Design review of a minibinder against an RlpA-like protein from Diaporthales

The target surface covered by the starting binder had two main parts: a leucine-rich helix near the N-terminus, and a more polar patch offering serine, threonine and aspartate side chains. The target was an RlpA-like double-psi beta-barrel domain-containing protein from Diaporthales, and the binder was a three-helix minibinder of 93 residues. No design was made or assayed, so all structures and outcomes here are computed.

Target sequence: MPSSTKTTLLSLLAALTATRTTVLAASLPLGIRDDSASGVTHSGDITWYNTNNGVGACGFQLSDSEPICALSTALYDEFTKNGNPNDNDLCNKQVTITMTDGSKQTVKVADRCEACAKWDIDLTPTTFKQLVKAGTGVGRTPASWVFA

Starting binder: QYNFTRREQRIYEHIERLSAGVEFIKDIYLERALALSSREEKIAVARELVEYYVSKIDEIERLKLTFSALGEAFSRFEESIVRRFERFIRAIQ

A model of the two together, with the target as the first chain:
């Protein structure tokens, strides 16, 4: 355990679940949530990267001026079919990002990010600058997002 | 107070941005949880929030290894996360 703070948070969560007086959790269908479900809010950091005019994981030609994003490998790879990253149900799905100041942008999933935490979003520099007024020098900042 | 190097000052400012972000994220999750009618759904939202907080604690713990001069700033950040989650729990009960 790297810190007692994580233990404290997990204990608080456990106490919350323990105050239930309802029927056992076995009566609920577990795992019915789809990580790609529209309208479900996720939280993570936005970052940015240069596409270098390359071809992304979805098989699309990319540029740094496009409103596209890369999703983490932990999320993206759940939906890759037949070991082919181009064959992925997340490709072309829209992601709407909301910033702390209320700014919003909608982007299209086009790539995968090996360095990202599961719910992080890696953006082109153009899109990042539209969301983060201080510019790309910030590097990383919290946001919330949904699949549209 | 200790005078920070340029790198230490940048990390200190990063901690400040994280602090604002974790409050913003808590408010978003609170709105989502309060709109739900079932306790099971509210607990699922709480678990997602804890996962987010754990990721931020992991980031801070890695920074501690390099930036020991910022130890008090790191500790205050982690303590504030616990207080924010306690408030979240009280609000959704």
């Amino acid at each position: 355990m790297p810190s007692s703070t994580k233990t404290t948070l997990l204990s608080l969560l456990a106490a919350l679940t323990a105050t239930r007086t309802t029927v056992l959790a076995a009566s609920l269908p577990l795992g019915i949530r789809d990580d790609s479900a529209s309208g479900v809010t996720h939280s993570g950091d936005i970052t940015w990267y240069n596409t270098n005019n390359g071809v992304g994981a979805c098989g699309f030609q990319l540029s740094d001026s496009e409103p596209i994003c890369a999703l983490s490998t932990a999320l993206y790879d759940e939906f890759t079919k037949n070991g082919n990253p181009n064959d992925n149900d997340l490709c072309n799905k829209q992601v709407t990002i909301t910033m702390t100041d209320g700014s919003k942008q909608t982007v299209k999933v086009a790539d995968r990010c090996e360095a990202c935490a599961k719910w992080d979003i890696d953006l082109t520099p153009t899109t990042f600058k539209q969301l983060v007024k201080a510019g790309t020098g910030v590097g990383r900042t919290p946001a919330s997002w949904v699949f549209a | 107070q200790y005078n920070f190097t340029r790198r230490e000052q940048r990390i200190y400012e990063h901690i400040e941005r994280l602090s604002a972000g974790v409050e913003f994220i808590k408010d978003i999750y609170l709105e989502r949880a309060l709109a739900l009618s079932s306790r099971e759904e509210k607990i699922a939202v709480a678990r997602e929030l804890v996962e987010y907080y754990v990721s931020k604690i992991d980031e801070i713990e890695r920074l501690k290894l390099t930036f020991s001069a910022l130890g008090e700033a790191f500790s205050r950040f982690e303590e504030s996360i616990v207080r924010r989650f306690e408030r979240f729990i009280r609000a959704i009960q």

In the starting model, the binder's second and third helices lay against target Leu9, Leu12, Leu13 and Leu16. Its first and second helices also reached the target stretch from Thr41 to Asp45. Each candidate was built on the incumbent, the best design up to that point, and compared with it.

The I57Q variant was predicted to engage the target less strongly than the starting design did. Ile57, in the binder's second helix, had rested against target Thr5 and Lys6, and with glutamine there the binder could not be placed reliably. Threonine's methyl group and lysine's carbon chain both offer nonpolar surface, which probably suited isoleucine better than a polar amide.

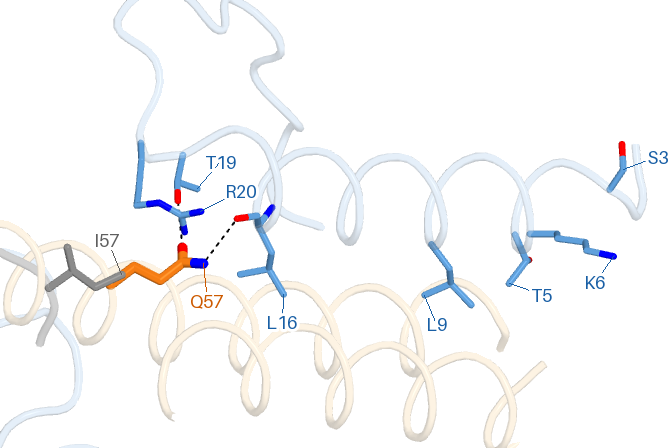
I57Q near target Thr5 and Lys6, with the old side chain in gray, the new one in orange and target residues in blue. Each close-up shows one of several predicted models, with close polar atoms joined by dashes; the discussion ignores those that don't recur across predictions.

With E40A, binding was expected to be comparable. Glu40, in the binder's second helix, had formed a salt bridge with target Arg20, whereas alanine only grazed target Leu28. Binder Arg39 also lost its contact with Arg20. The ion pair apparently contributed little, as is common when water competes for the charges. The incumbent stayed.

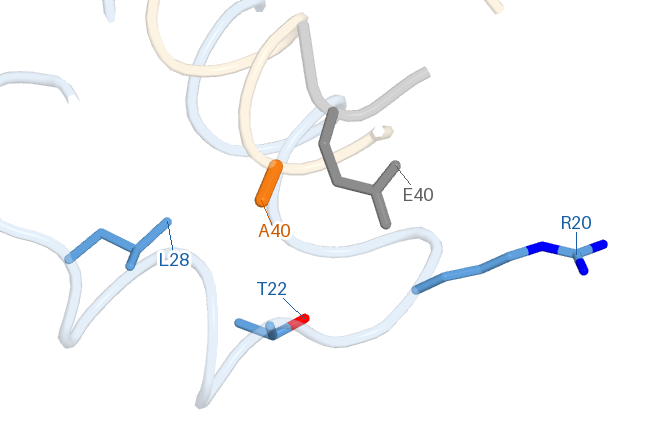
E40A with target Arg20, Thr22 and Leu28.

Against the incumbent, I81F was computed to be about equivalent and was not adopted. Ile81, in the binder's third helix, had packed against target Leu9, while the phenylalanine ring only brushed Leu9 and Thr5. Elsewhere, binder Tyr53 gained contact with target Leu9, and binder Glu48 with target His42 and Trp119, but binder Glu78 lost its hydrogen bond to target Thr5. These gains and losses may have cancelled.

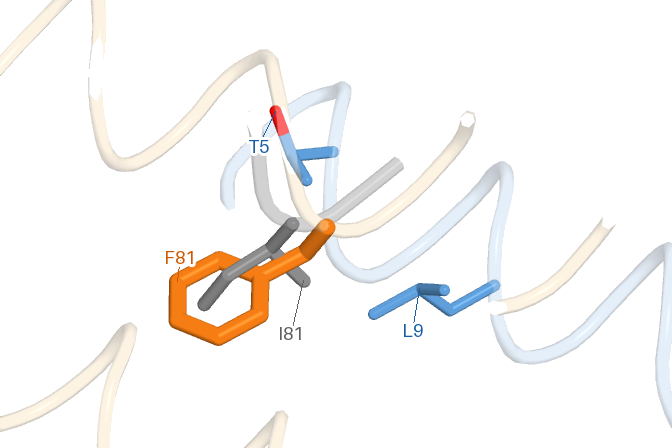
I81F beside target Thr5 and Leu9.

For the R39I variant, the modelled interface bound much as before. Arg39, in the binder's second helix, had hydrogen-bonded to target Thr19 and the backbone of Leu16 while lying against Arg20. Isoleucine cannot make such bonds and kept only the Arg20 contact, while binder Phe24 picked up target Ala143. The hydrogen bonds seemed dispensable in this setting, and the incumbent was unchanged.

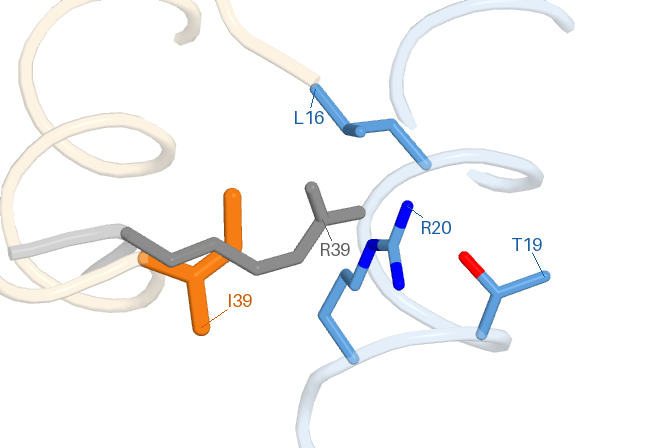
R39I with target Leu16, Thr19 and Arg20.

After F24M and Y52L together, the predicted affinity was lower. Phe24, in the binder's first helix, had sat against target Met99 and Thr100, and Tyr52, in its second, against target Gly44. The candidate had no dependable placement from which to read new contacts. Both mutations replaced a flat ring with a nonaromatic side chain, which may have loosened the fit, but their effects could not be separated.

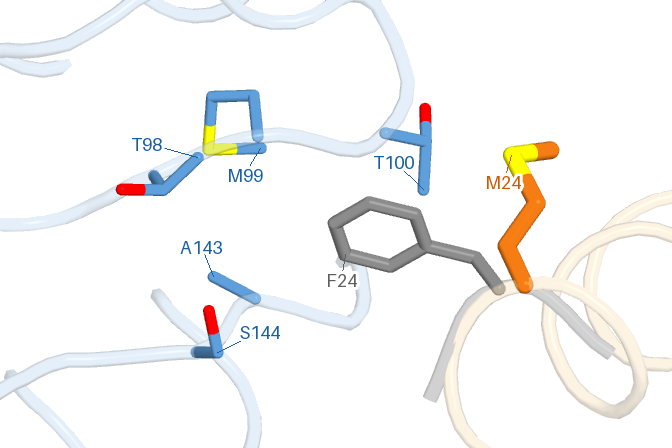
F24M laid onto the earlier design's pose, near target Met99, Thr100 and Ala143.

The candidate carrying F24R and A46L engaged the target less strongly than the incumbent in the prediction, and its position was uncertain. Arginine put a flexible, charged group where the binder's ring had met target Met99 and Thr100. Leucine added bulk in the second helix, where Ala46 had just reached target Leu13 and Leu16. Either the charge or crowding could have been responsible.

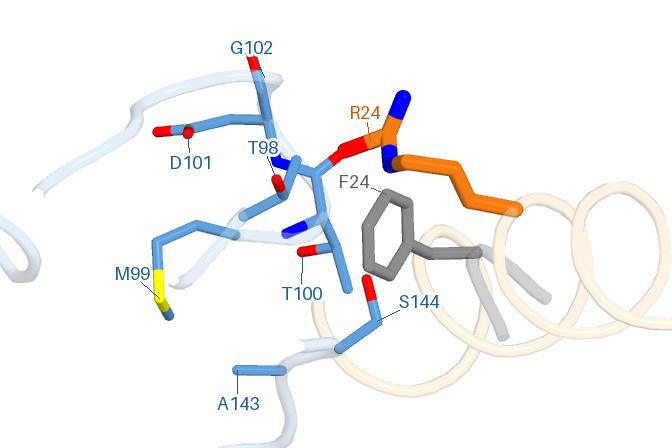
F24R near target Met99, Thr100 and Asp101.

With F24E and E40A, binding was expected to be better. The binder shifted, and its residue 24 left target Met99 and Thr100 to lie against Pro142. In the first helix, binder Ile25 gained target Gly44 and Pro142, and binder Ile28 gained target Thr100. Ala40 made no lasting contact in place of the old salt bridge, and binder Arg39 again lost target Arg20.

Since E40A alone had been neutral, the gain pointed to F24E, at least alongside Ala40. Glutamate formed no salt bridge, so the benefit may have come from the way the neighbouring isoleucines settled onto the target. This candidate became the incumbent, and both mutations were carried forward.

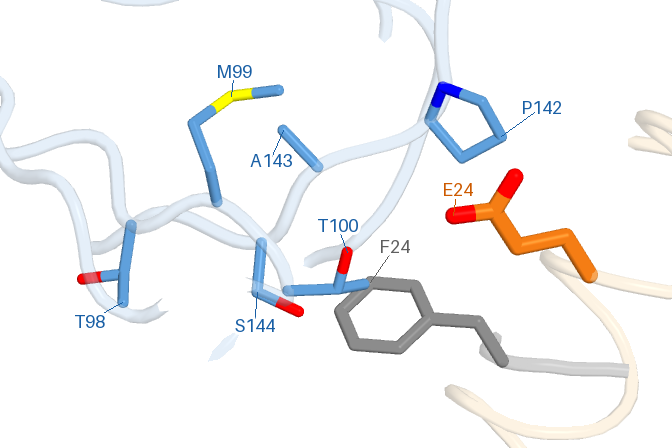
F24E with target Met99, Thr100 and Pro142.

Against the new incumbent, V50L with K56R was predicted to be weaker. Both sites lay in the binder's second helix. Val50 had touched target Leu13, and Lys56 had formed a salt bridge with target Asp45 while sitting near the like charge of target Arg140. No trustworthy complex emerged. Leucine may have crowded the target helix, or arginine's broader charged group may have fitted poorly beside Arg140.

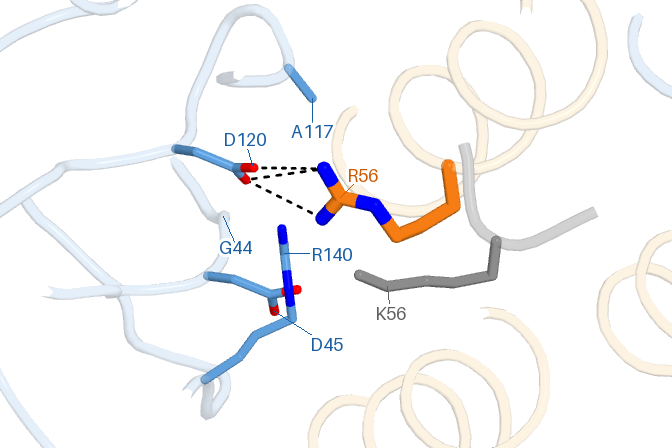
K56R near target Asp45, Asp120 and Arg140.

For the A69V variant, the computed interface bound far worse. Ala69 lay in a binder loop and had no persistent contact with the target, yet the valine variant could not be placed with any certainty. The contacts did not explain this. One possibility was that a beta-branched side chain strained the loop and disturbed the arrangement of the helices.

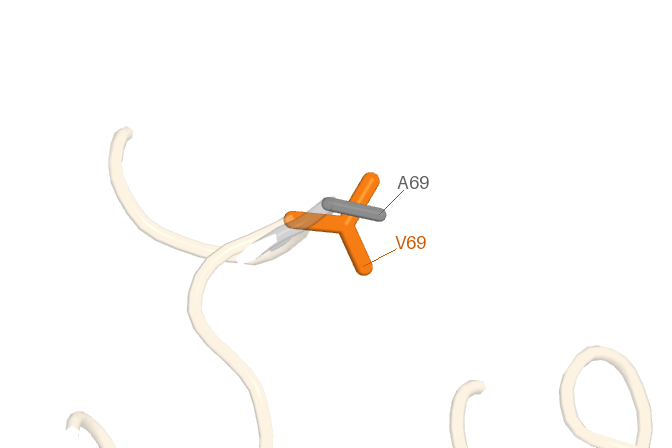
A69V, with no target residue close enough to be drawn.

After K56R and E79R, the modelled affinity was far lower, and no clear binding arrangement remained. Binder Lys56 had paired with target Asp45, whereas Glu79, in the binder's third helix, had no regular target partner. That cast suspicion on K56R without isolating it. Reversing a charge can unsettle a helical bundle, and A69V had already shown that a position without target contacts could matter.

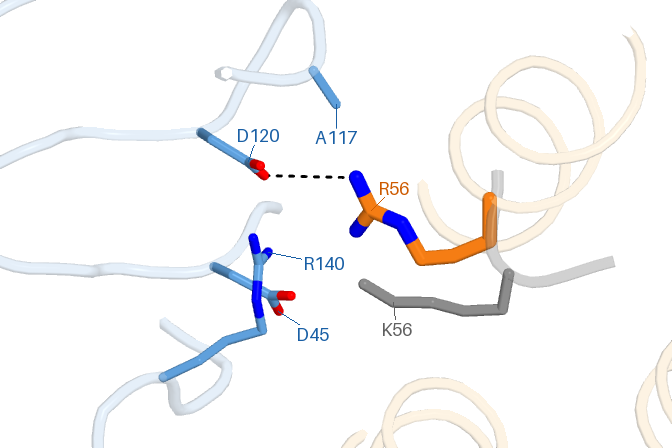
K56R with target Asp45, Ala117, Asp120 and Arg140.

The variant with V54L and K56R was predicted to engage the target far less strongly than the incumbent did. In the binder's second helix, Val54 had leaned on target Lys6 and Lys56 had paired with target Asp45. The new model was too uncertain to show what replaced these contacts. K56R had now appeared in three weaker candidates, suggesting that lysine fitted better between target Asp45 and Arg140, although each accompanying mutation could have done its own harm.

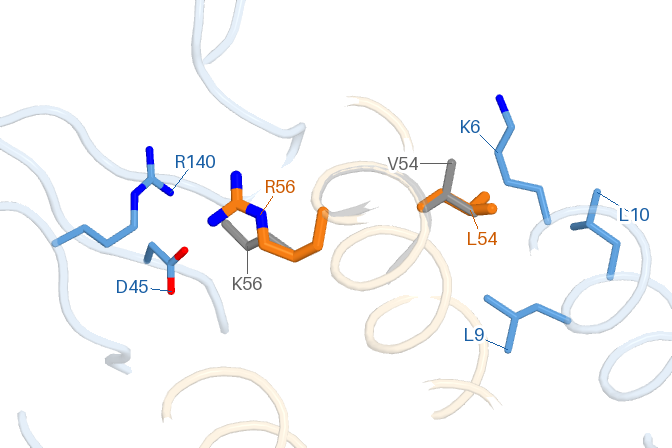
V54L and K56R laid onto the earlier design's pose, near target Lys6, Asp45 and Arg140.

With R32L and I81V, binding was expected to be far poorer. Arg32, in the binder's first helix, had hydrogen-bonded to target Ser43 and the backbone of Thr41 while lying along Thr41 and His42. Binder Ile81 had met target Leu9. Leucine could not supply those hydrogen bonds, and valine had a shorter reach. Either loss might explain why the candidate found no convincing position on the target.

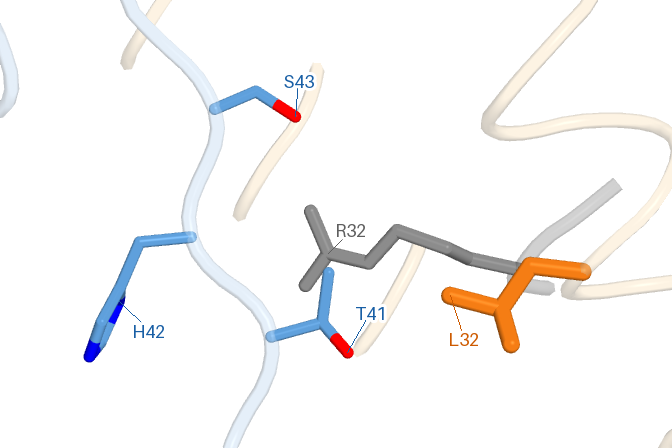
R32L beside target Thr41, His42 and Ser43.

Compared with the incumbent, R32Y with R39Y was computed to be far weaker, and its placement was unresolved. Binder Arg32 had bonded to target Thr41 and Ser43, and binder Arg39 to target Leu16 and Thr19. Tyrosine can donate a hydrogen bond, but its rigid ring cannot follow arginine's path. The earlier tolerance of R39I made position 32 the likelier cause, though a bulky ring at position 39 was never tried alone.

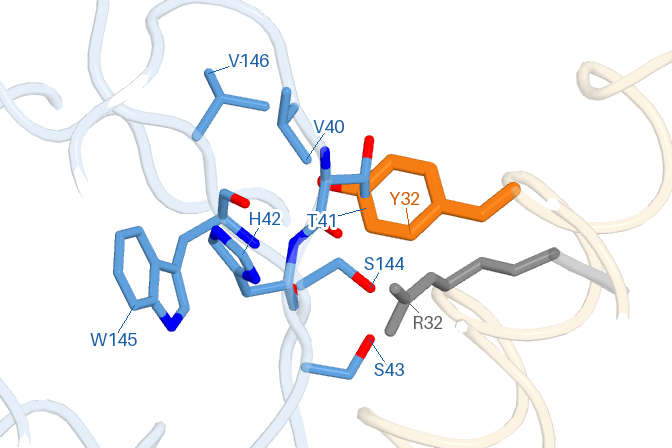
R32Y laid onto the earlier design's pose, near target Thr41, His42 and Ser43.

For the variant with E48Q and E51D, the interface was predicted to bind far worse. In the binder's second helix, Glu48 had hydrogen-bonded to target His42 and Glu51 to target Trp119. The mutant complex was too doubtful to interpret. Both mutations looked conservative, but one removed a charge and the other shortened the side chain by a carbon, and either could have weakened a bond sensitive to chemistry and distance.

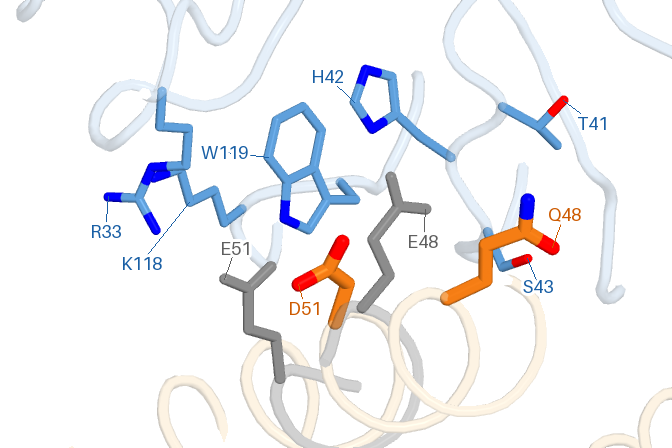
E48Q and E51D near target His42, Lys118 and Trp119.

After E24Y, the predicted affinity was far higher, and the mutation was kept. Binder Glu24 had touched target Pro142, whereas tyrosine settled against target Ala134 and Val138 as the binder shifted again. Along the first helix, binder Arg7 gained a salt bridge with target Glu114, binder Arg10 met target Tyr49, and binder Ile11 met target Ala115. In exchange, binder Ile25 left target Gly44, binder Ile28 left target Thr100, and binder Tyr29 lost a hydrogen bond to the backbone of target Ser43.

Alanine and valine offer a natural resting place for a ring, but aromatic character alone could not explain the gain, because the original phenylalanine had sat elsewhere. Tyrosine's polar hydroxyl may have disfavored that original site while its ring suited the new one, bringing more of the first helix into play.

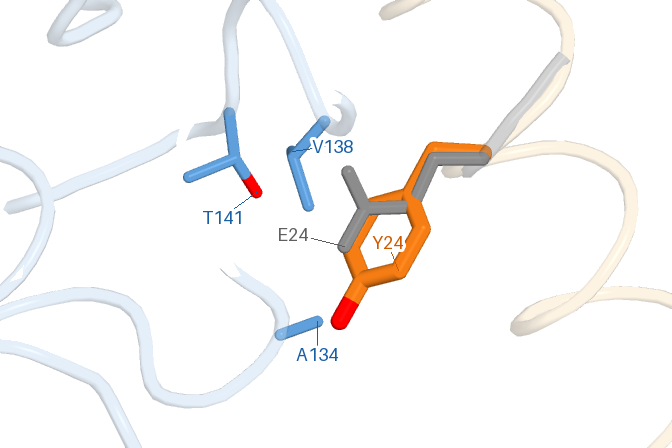
E24Y with the old binder laid onto the new pose, near target Ala134, Val138 and Thr141.

The best design overall carried F24Y and E40A relative to the start and was predicted to bind far better, with a confidently modelled interface.

Final binder: QYNFTRREQRIYEHIERLSAGVEYIKDIYLERALALSSRAEKIAVARELVEYYVSKIDEIERLKLTFSALGEAFSRFEESIVRRFERFIRAIQ

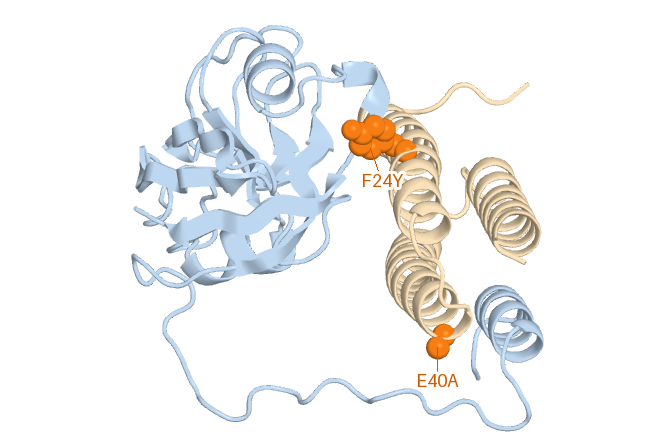
The whole final complex, with the target in pale blue, the binder in pale orange and the side chains changed by F24Y and E40A as orange spheres.

The predictions favored a binder that held the target's leucine-rich helix while laying its own first helix across the surface around target Glu114, Ala115 and Val138. Tyrosine was the best residue tried at binder position 24, and it was accompanied by a positive charge at 7 and a nonpolar side chain at 11. The target helix was met by hydrophobic binder residues, including Ile43, Val50, Tyr53, Val54, Ile57, Phe85 and Ile89, with binder Asp58 pairing with target Lys6. Of these, only Ile57 was mutated alone. Lysine appeared preferable at binder position 56, opposite target Asp45, while positions 39, 40 and 81 tolerated the single mutations tried on the starting design.

The predictions argued against glutamine at binder position 57 and valine at loop position 69. On the weaker evidence of paired mutations, they also discouraged arginine at 56 and replacement of binder Arg32 or the Glu48 and Glu51 pair, although those three residues no longer made steady target contacts in the final pose.